# Substitutions in a minibinder against a NUDIX domain-containing protein

The target is a NUDIX domain-containing protein from the Rhizobium/Agrobacterium group.

Target sequence: MRGKVANQVGAICFRANPDRILEVLLITTRETHRWTIPKGWPIQGLQPHEVAEREAWEEAGVRGNAKKKPYGYYTYLKRIKNNRSIQCVVQAHLLQVKKVRFTFPECRERVLIWLPPTEASSRVPERQLKSLISGLDAKFSSGDTGK

Starting binder sequence: MSEIDRKEAILKRLLREIEREYGVRLFPTFQEEENIFTIIQEQPGEGEPVAVINGDVRDEEGDLSFGNVEIPEELKEAFRRAARRFAREVRRLQ

Backbone model:
Amino acid sequence: MRGKVANQVGAICFRANPDRILEVLLITTRETHRWTIPKGWPIQGLQPHEVAEREAWEEAGVRGNAKKKPYGYYTYLKRIKNNRSIQCVVQAHLLQVKKVRFTFPECRERVLIWLPPTEASSRVPERQLKSLISGLDAKFSSGDTGK
Amino acid sequence: MSEIDRKEAILKRLLREIEREYGVRLFPTFQEEENIFTIIQEQPGEGEPVAVINGDVRDEEGDLSFGNVEIPEELKEAFRRAARRFAREVRRLQ
Repeated sequence: MRGKVANQVGAICFRANPDRILEVLLITTRETHRWTIPKGWPIQGLQPHEVAEREAWEEAGVRGNAKKKPYGYYTYLKRIKNNRSIQCVVQAHLLQVKKVRFTFPECRERVLIWLPPTEASSRVPERQLKSLISGLDAKFSSGDTGK
Repeated sequence: MSEIDRKEAILKRLLREIEREYGVRLFPTFQEEENIFTIIQEQPGEGEPVAVINGDVRDEEGDLSFGNVEIPEELKEAFRRAARRFAREVRRLQ
């Protein structure tokens, strides 16, 4: 029997604060209030990076440019009825923040926090999501000139 | 360094060899059961589903569960060889 895999798209939203410290956005899930990134199901007629941009807006009030090439992938087990689980894969796109709005579609359902990558990594449970988030420090370090 | 961190380092090192040889992007991780590992392989086509490969580090035969995405047989065998090496190296940590 083929393994069942559900696919989602997520946005790793990043910005530099006034002190030039890199920050990454985390949001809470609606029901369990666990820390995660904005993510959702594929949308017919939208490319994955466009889905990432839409989810960042709808779930976090973030406007920005998502890179078209996926940054990476992580998995989690999604529990479904009758004690069954399916493996979900999240395709994560980096999203450079342009604007943040406090009024957005899900603003009454989500708690938001901006954190340096190391601290954000500690808050999420998935090992590969931790790795993707913490990897941002190396990607955007002050020694990374000309890139 | 925890046991799972050591396992992860071994798996990542073995998979980097495959990434270089076959020009693929790989994203390894473990499930809640720390002996069950997952390899995500990015497909070259835009919008293509990723390949999801699951294994058990205790399986010295290197058997793997391949998902519903077709993978060239030579690449599947490369993953199986890596899984066998992974099992052997992890056993040595014990």

All structures and binding effects described here are computed predictions, not measurements.

## Val52Ser

The first mutant changes binder Val52, which sits in strand 3 against target Val5. Binding is evaluated for Val52Ser, which is predicted to hurt it severely. No reliable binding pose emerges. Serine is probably too small and polar to cover the target's valine, and the starting design remains the parent.

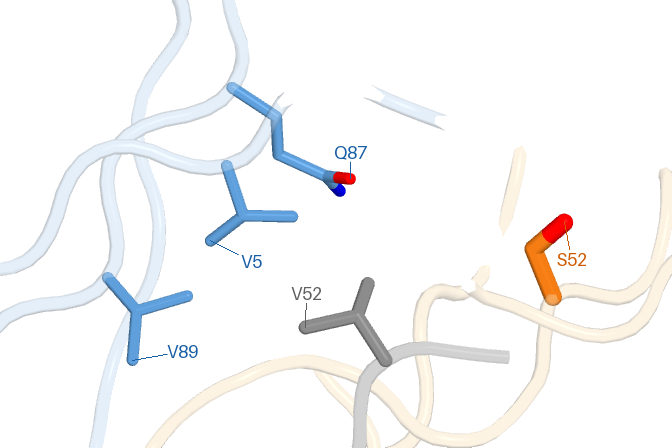
Val52Ser overlaid on the parent's pose, with the old side chain gray, the new one orange, and target Val5, Gln87 and Val89 blue. In every panel, a dashed line is a polar contact in that particular model; the text counts only contacts that most of the models share.

## Val50Pro

Binder Val50 lies in a loop, touching target Tyr73 and Val89. Here's what Val50Pro does to this binder: it greatly raises predicted affinity.

Proline keeps only the Tyr73 contact, but binder Ile40 picks up target Val89, while binder Asn68 meets target Val5 and hydrogen bonds to target Asn7. Proline restricts the backbone, so it may hold the loop in a shape that seats other residues better. This mutant becomes the parent.

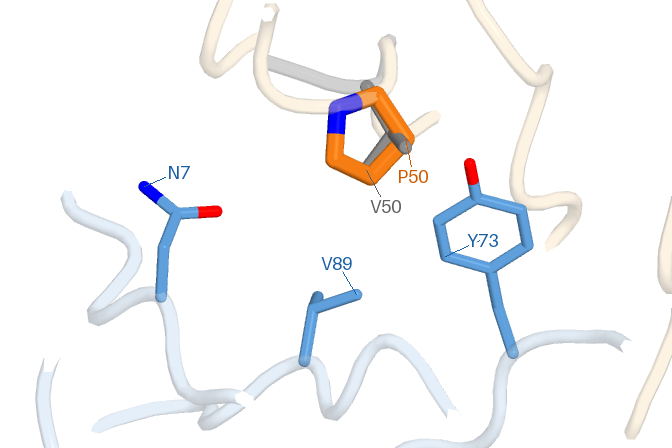
Val50Pro with target Asn7, Tyr73 and Val89.

## Phe27Leu

In strand 1, binder Phe27 rests against target Gly72, Tyr73 and Gln128. In the Phe27Leu mutant, predicted recognition of the target is far poorer than the parent's.

Leucine reaches only Tyr73. Binder Arg25 also loses its hydrogen bonds to the backbone of target Pro70 and Tyr71, and binder Ile40 leaves target Tyr74. A broad aromatic ring probably covers the surface around the glycine better than a branched chain can.

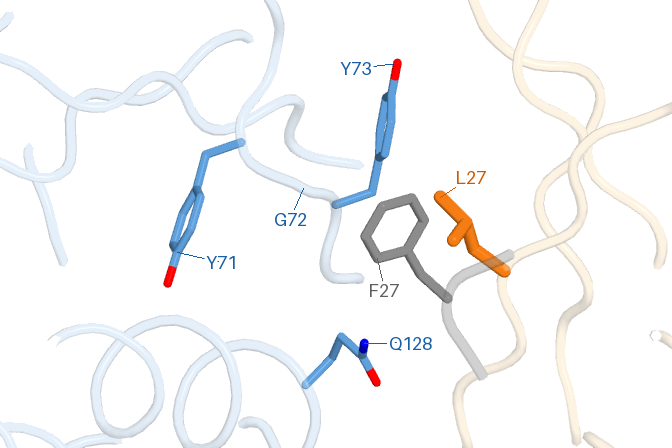
Phe27Leu with target Tyr71, Gly72, Tyr73 and Gln128.

## Glu42Ile

Glu42, in a binder loop, both leans on target Tyr73 and hydrogen bonds to it. With Glu42Ile in place, the binder is predicted to underperform the parent by a wide margin.

Isoleucine still touches the tyrosine, but its side chain cannot hydrogen bond, which likely contributes to the drop. Binder Arg25 loses both bonds to the target backbone, although binder Val52 gains contact with target Val89.

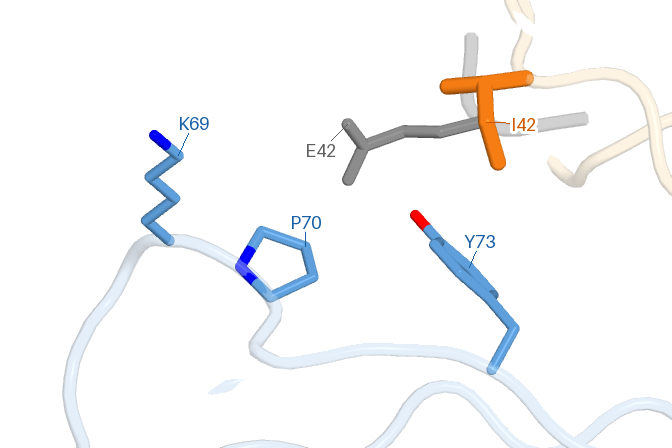
Glu42Ile with target Lys69, Pro70 and Tyr73.

## Glu42Met

Flexible methionine now replaces the same glutamate beside target Tyr73. The modelled interaction of the Glu42Met mutant loses much strength against the parent.

Methionine contacts target Pro70 and Tyr73, and binder Glu46 gains a hydrogen bond to target Gln47. However, the hydrogen bond to Tyr73 disappears, as do both from binder Arg25. Extra nonpolar contact seems a poor trade for the carboxylate.

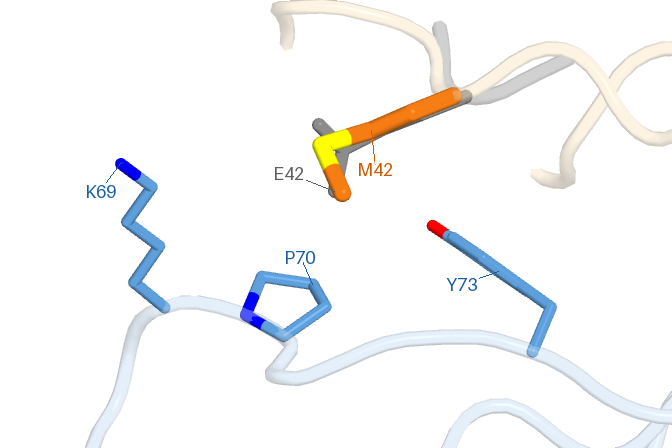
Glu42Met with target Lys69, Pro70 and Tyr73.

## Glu42Asp

This substitution shortens the acidic side chain that bonds to target Tyr73 by one carbon. Binding is computed for Glu42Asp, which hurts it, though less than either nonpolar replacement.

Aspartate retains both the packing and the hydrogen bond, while binder Arg25 loses its bond to target Tyr71. The carboxylate appears valuable, and glutamate's longer reach may position it more comfortably. The parent keeps Glu42.

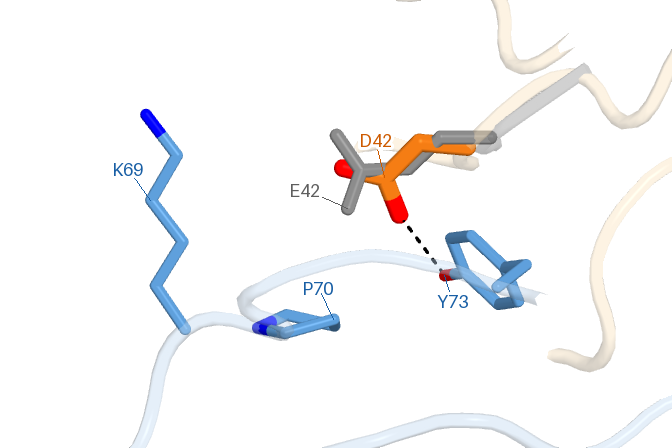
Glu42Asp with target Lys69, Pro70 and Tyr73.

## Ile40Tyr

Binder Ile40, in strand 2, nestles among target Tyr73, Tyr74, Thr75 and Val89. Here's what Ile40Tyr does: it sharply lowers predicted affinity. The mutant cannot be placed on the target with confidence. Tyrosine's long, rigid side chain probably overfills a space that suits isoleucine.

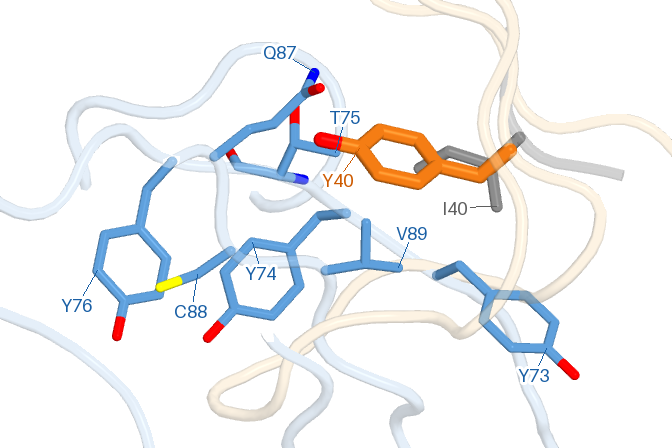
Ile40Tyr overlaid on the parent's pose, with target residues including Tyr73, Tyr74, Thr75 and Val89.

## Phe30Asp

Binder Phe30 belongs to strand 1 and makes no consistent contact with the target. In the Phe30Asp mutant, predicted recognition is much poorer than the parent's. The bound arrangement becomes uncertain, which direct contacts do not explain. The phenylalanine may support the binder's own fold, a role that a small, charged residue would fill poorly.

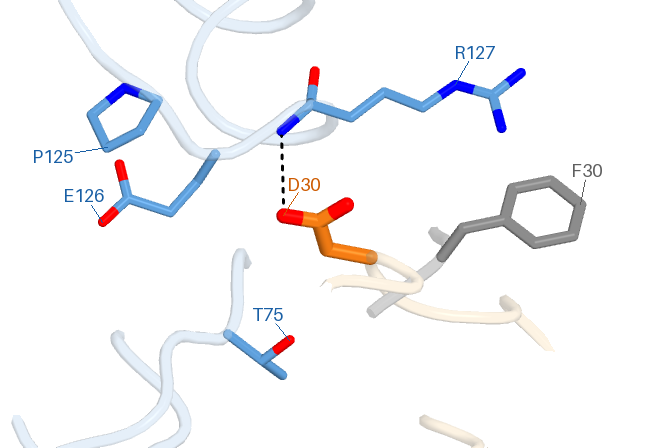
Phe30Asp with target Thr75, Pro125, Glu126 and Arg127.

## Gly67Leu

Binder Gly67, in strand 4, has no side chain and no lasting target contact. With Gly67Leu in place, the binder is predicted to outperform the parent.

Leucine reaches target Gly3 and Val5, probably burying additional nonpolar surface. Binder Thr29 and Thr38 also gain packing against target Gln128 and Thr75, respectively. The new parent carries Val50Pro/Gly67Leu.

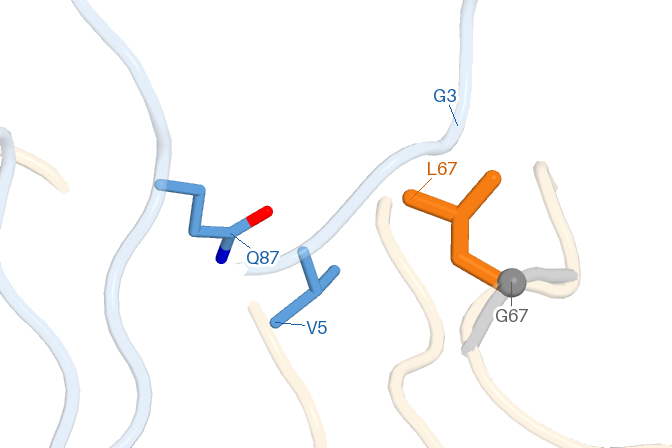
Gly67Leu with target Gly3, Val5 and Gln87.

## Asn54Asp

From strand 3, binder Asn54 hydrogen bonds to target Gln87. The modelled interaction of the Asn54Asp mutant is far weaker than the parent's. No dependable pose is found. Aspartate has nearly the same shape as asparagine, so the likely cause is the loss of a hydrogen bond donor or the cost of partly burying a charge.

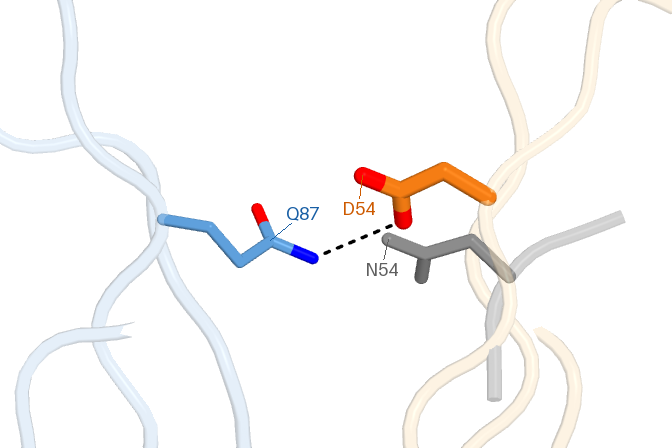
Asn54Asp with target Gln87.

## Phe27Ala

In the current parent, binder Phe27 touches target Leu132 as well as Gly72, Tyr73 and Gln128. Binding is evaluated for Phe27Ala, which is expected to hurt it badly.

Alanine only grazes Gln128. Binder Thr29 loses its packing on that residue, and binder Arg25 loses both hydrogen bonds. A methyl group presumably leaves most of the ring's space empty.

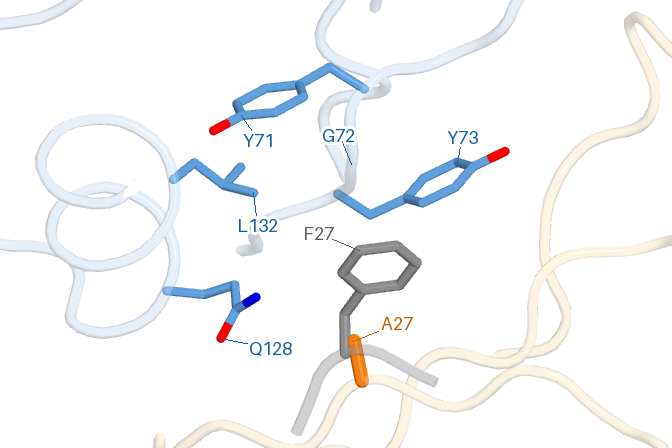
Phe27Ala with target Tyr71, Gly72, Tyr73, Gln128 and Leu132.

## Pro28Leu

Binder Pro28, in strand 1, just brushes target Gln128. Here's what Pro28Leu does to the parent: it greatly reduces computed affinity.

Leucine's contact is equally faint, but binder Thr29 and Thr38 lose their packing on target Gln128 and Thr75. Proline may therefore act indirectly, shaping the backbone that presents these residues.

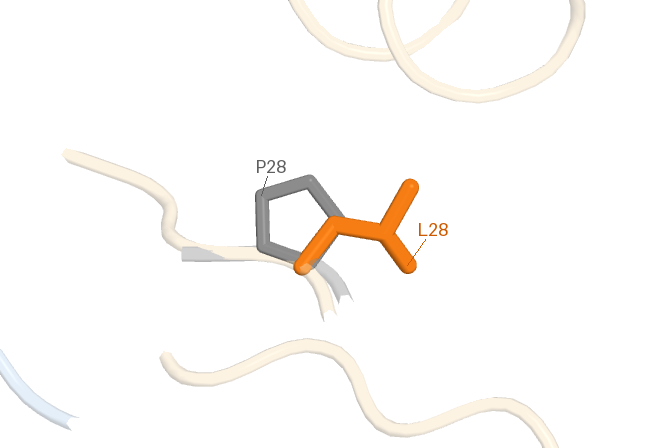
Pro28Leu, with no target residue near enough to be drawn.

## Thr29His

Next along strand 1, binder Thr29 lies against target Gln128 and hydrogen bonds to its backbone. In the Thr29His mutant, predicted recognition is poorer than the parent's.

Histidine merely skims target Thr75, Glu126, Arg127 and Gln128. Binder Thr38 loses its packing on Thr75, while binder Asn54 gains contact with target Met1. Several glancing contacts apparently cannot replace a close fit with a hydrogen bond.

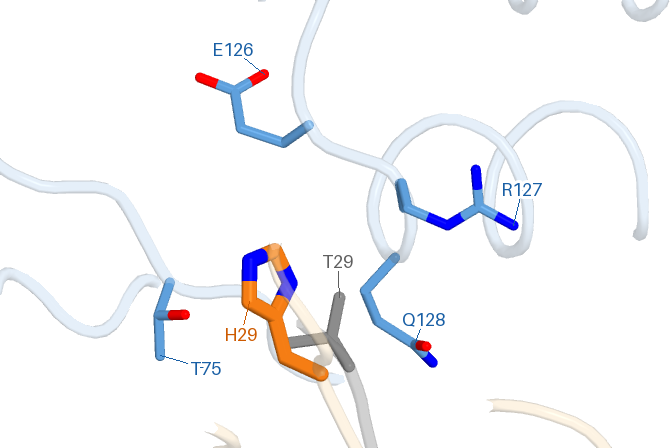
Thr29His with target Thr75, Glu126, Arg127 and Gln128.

## Asn68Trp

Binder Asn68 sits in a loop, touching target Val5 and hydrogen bonding to target Asn7. With Asn68Trp in place, the binder is expected to fall far short of the parent. It adopts no well-defined pose on the target. The bulky indole probably crowds this site and cannot reproduce the amide's hydrogen bond.

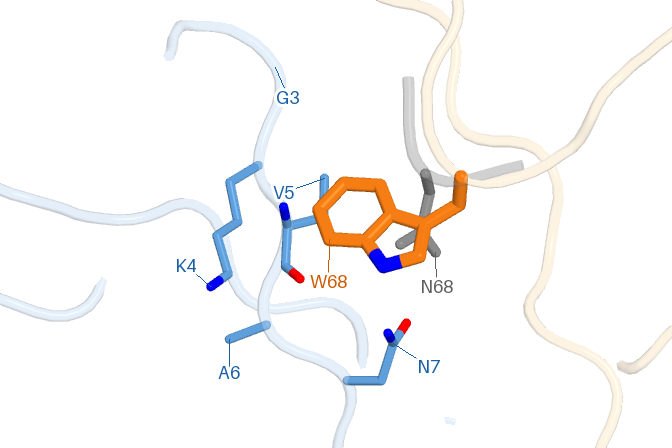
Asn68Trp overlaid on the parent's pose, with target Gly3 through Asn7.

## Phe27Trp

A larger ring replaces binder Phe27, which contacts target Gly72, Tyr73, Gln128 and Leu132. The modelled interaction of the Phe27Trp mutant keeps roughly the strength of the parent.

Tryptophan retains Gly72 and Tyr73, suggesting that aromatic coverage of this pair matters most. Binder Arg25 again loses both hydrogen bonds, so their loss alone is unlikely to explain the earlier declines. With no clear gain, Phe27 stays.

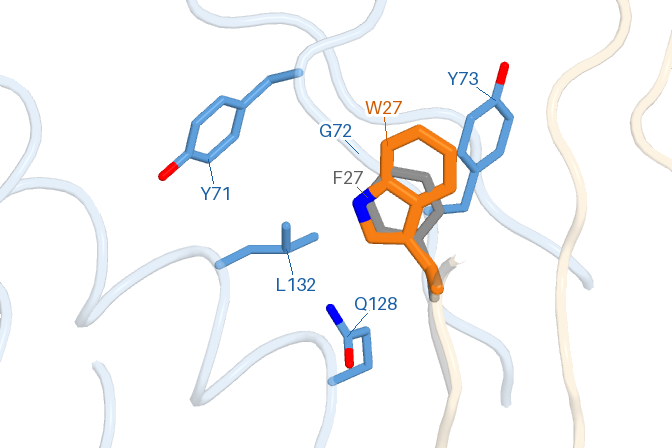
Phe27Trp with target Tyr71, Gly72, Tyr73, Gln128 and Leu132.

## The resulting design and the target's preferences

The best design overall is Val50Pro/Gly67Leu, which has a confidently modelled interface and is predicted to bind far better than the starting binder.

Final sequence: MSEIDRKEAILKRLLREIEREYGVRLFPTFQEEENIFTIIQEQPGEGEPPAVINGDVRDEEGDLSFLNVEIPEELKEAFRRAARRFAREVRRLQ

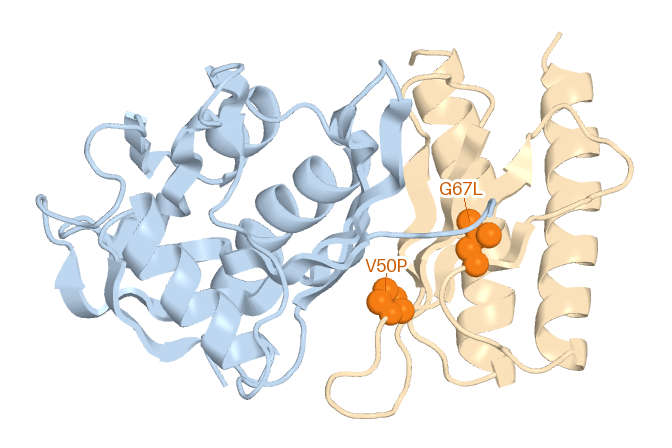
The whole final complex, with the target pale blue, the binder pale orange, and binder Pro50 and Leu67 as orange spheres.

The predictions favor a binder that covers the target strand around Tyr73. This calls for an aromatic ring at binder position 27, a compact hydrophobic residue such as isoleucine at 40, a hydrogen-bonding glutamate at 42 and proline at 50. Around target Val5, they favor nonpolar side chains at binder positions 52 and 67.

Small, neutral polar residues supply further hydrogen bonds: binder Thr29 to target Gln128, binder Thr38 and Asn54 to target Gln87, and binder Asn68 to target Asn7. Modelled salt bridges join binder Asp5 and Glu8 to target Arg127, and binder Glu46 to target Lys68, though no mutant tests these or Thr38.

Within the binder, the predictions argue against removing the ring at 27, shortening or removing the acid at 42, adding bulky rings at 29, 40 or 68, and placing serine at 52 or aspartate at 54. They also favor keeping Pro28 and Phe30, which hardly meet the target but may hold the binding surface in shape.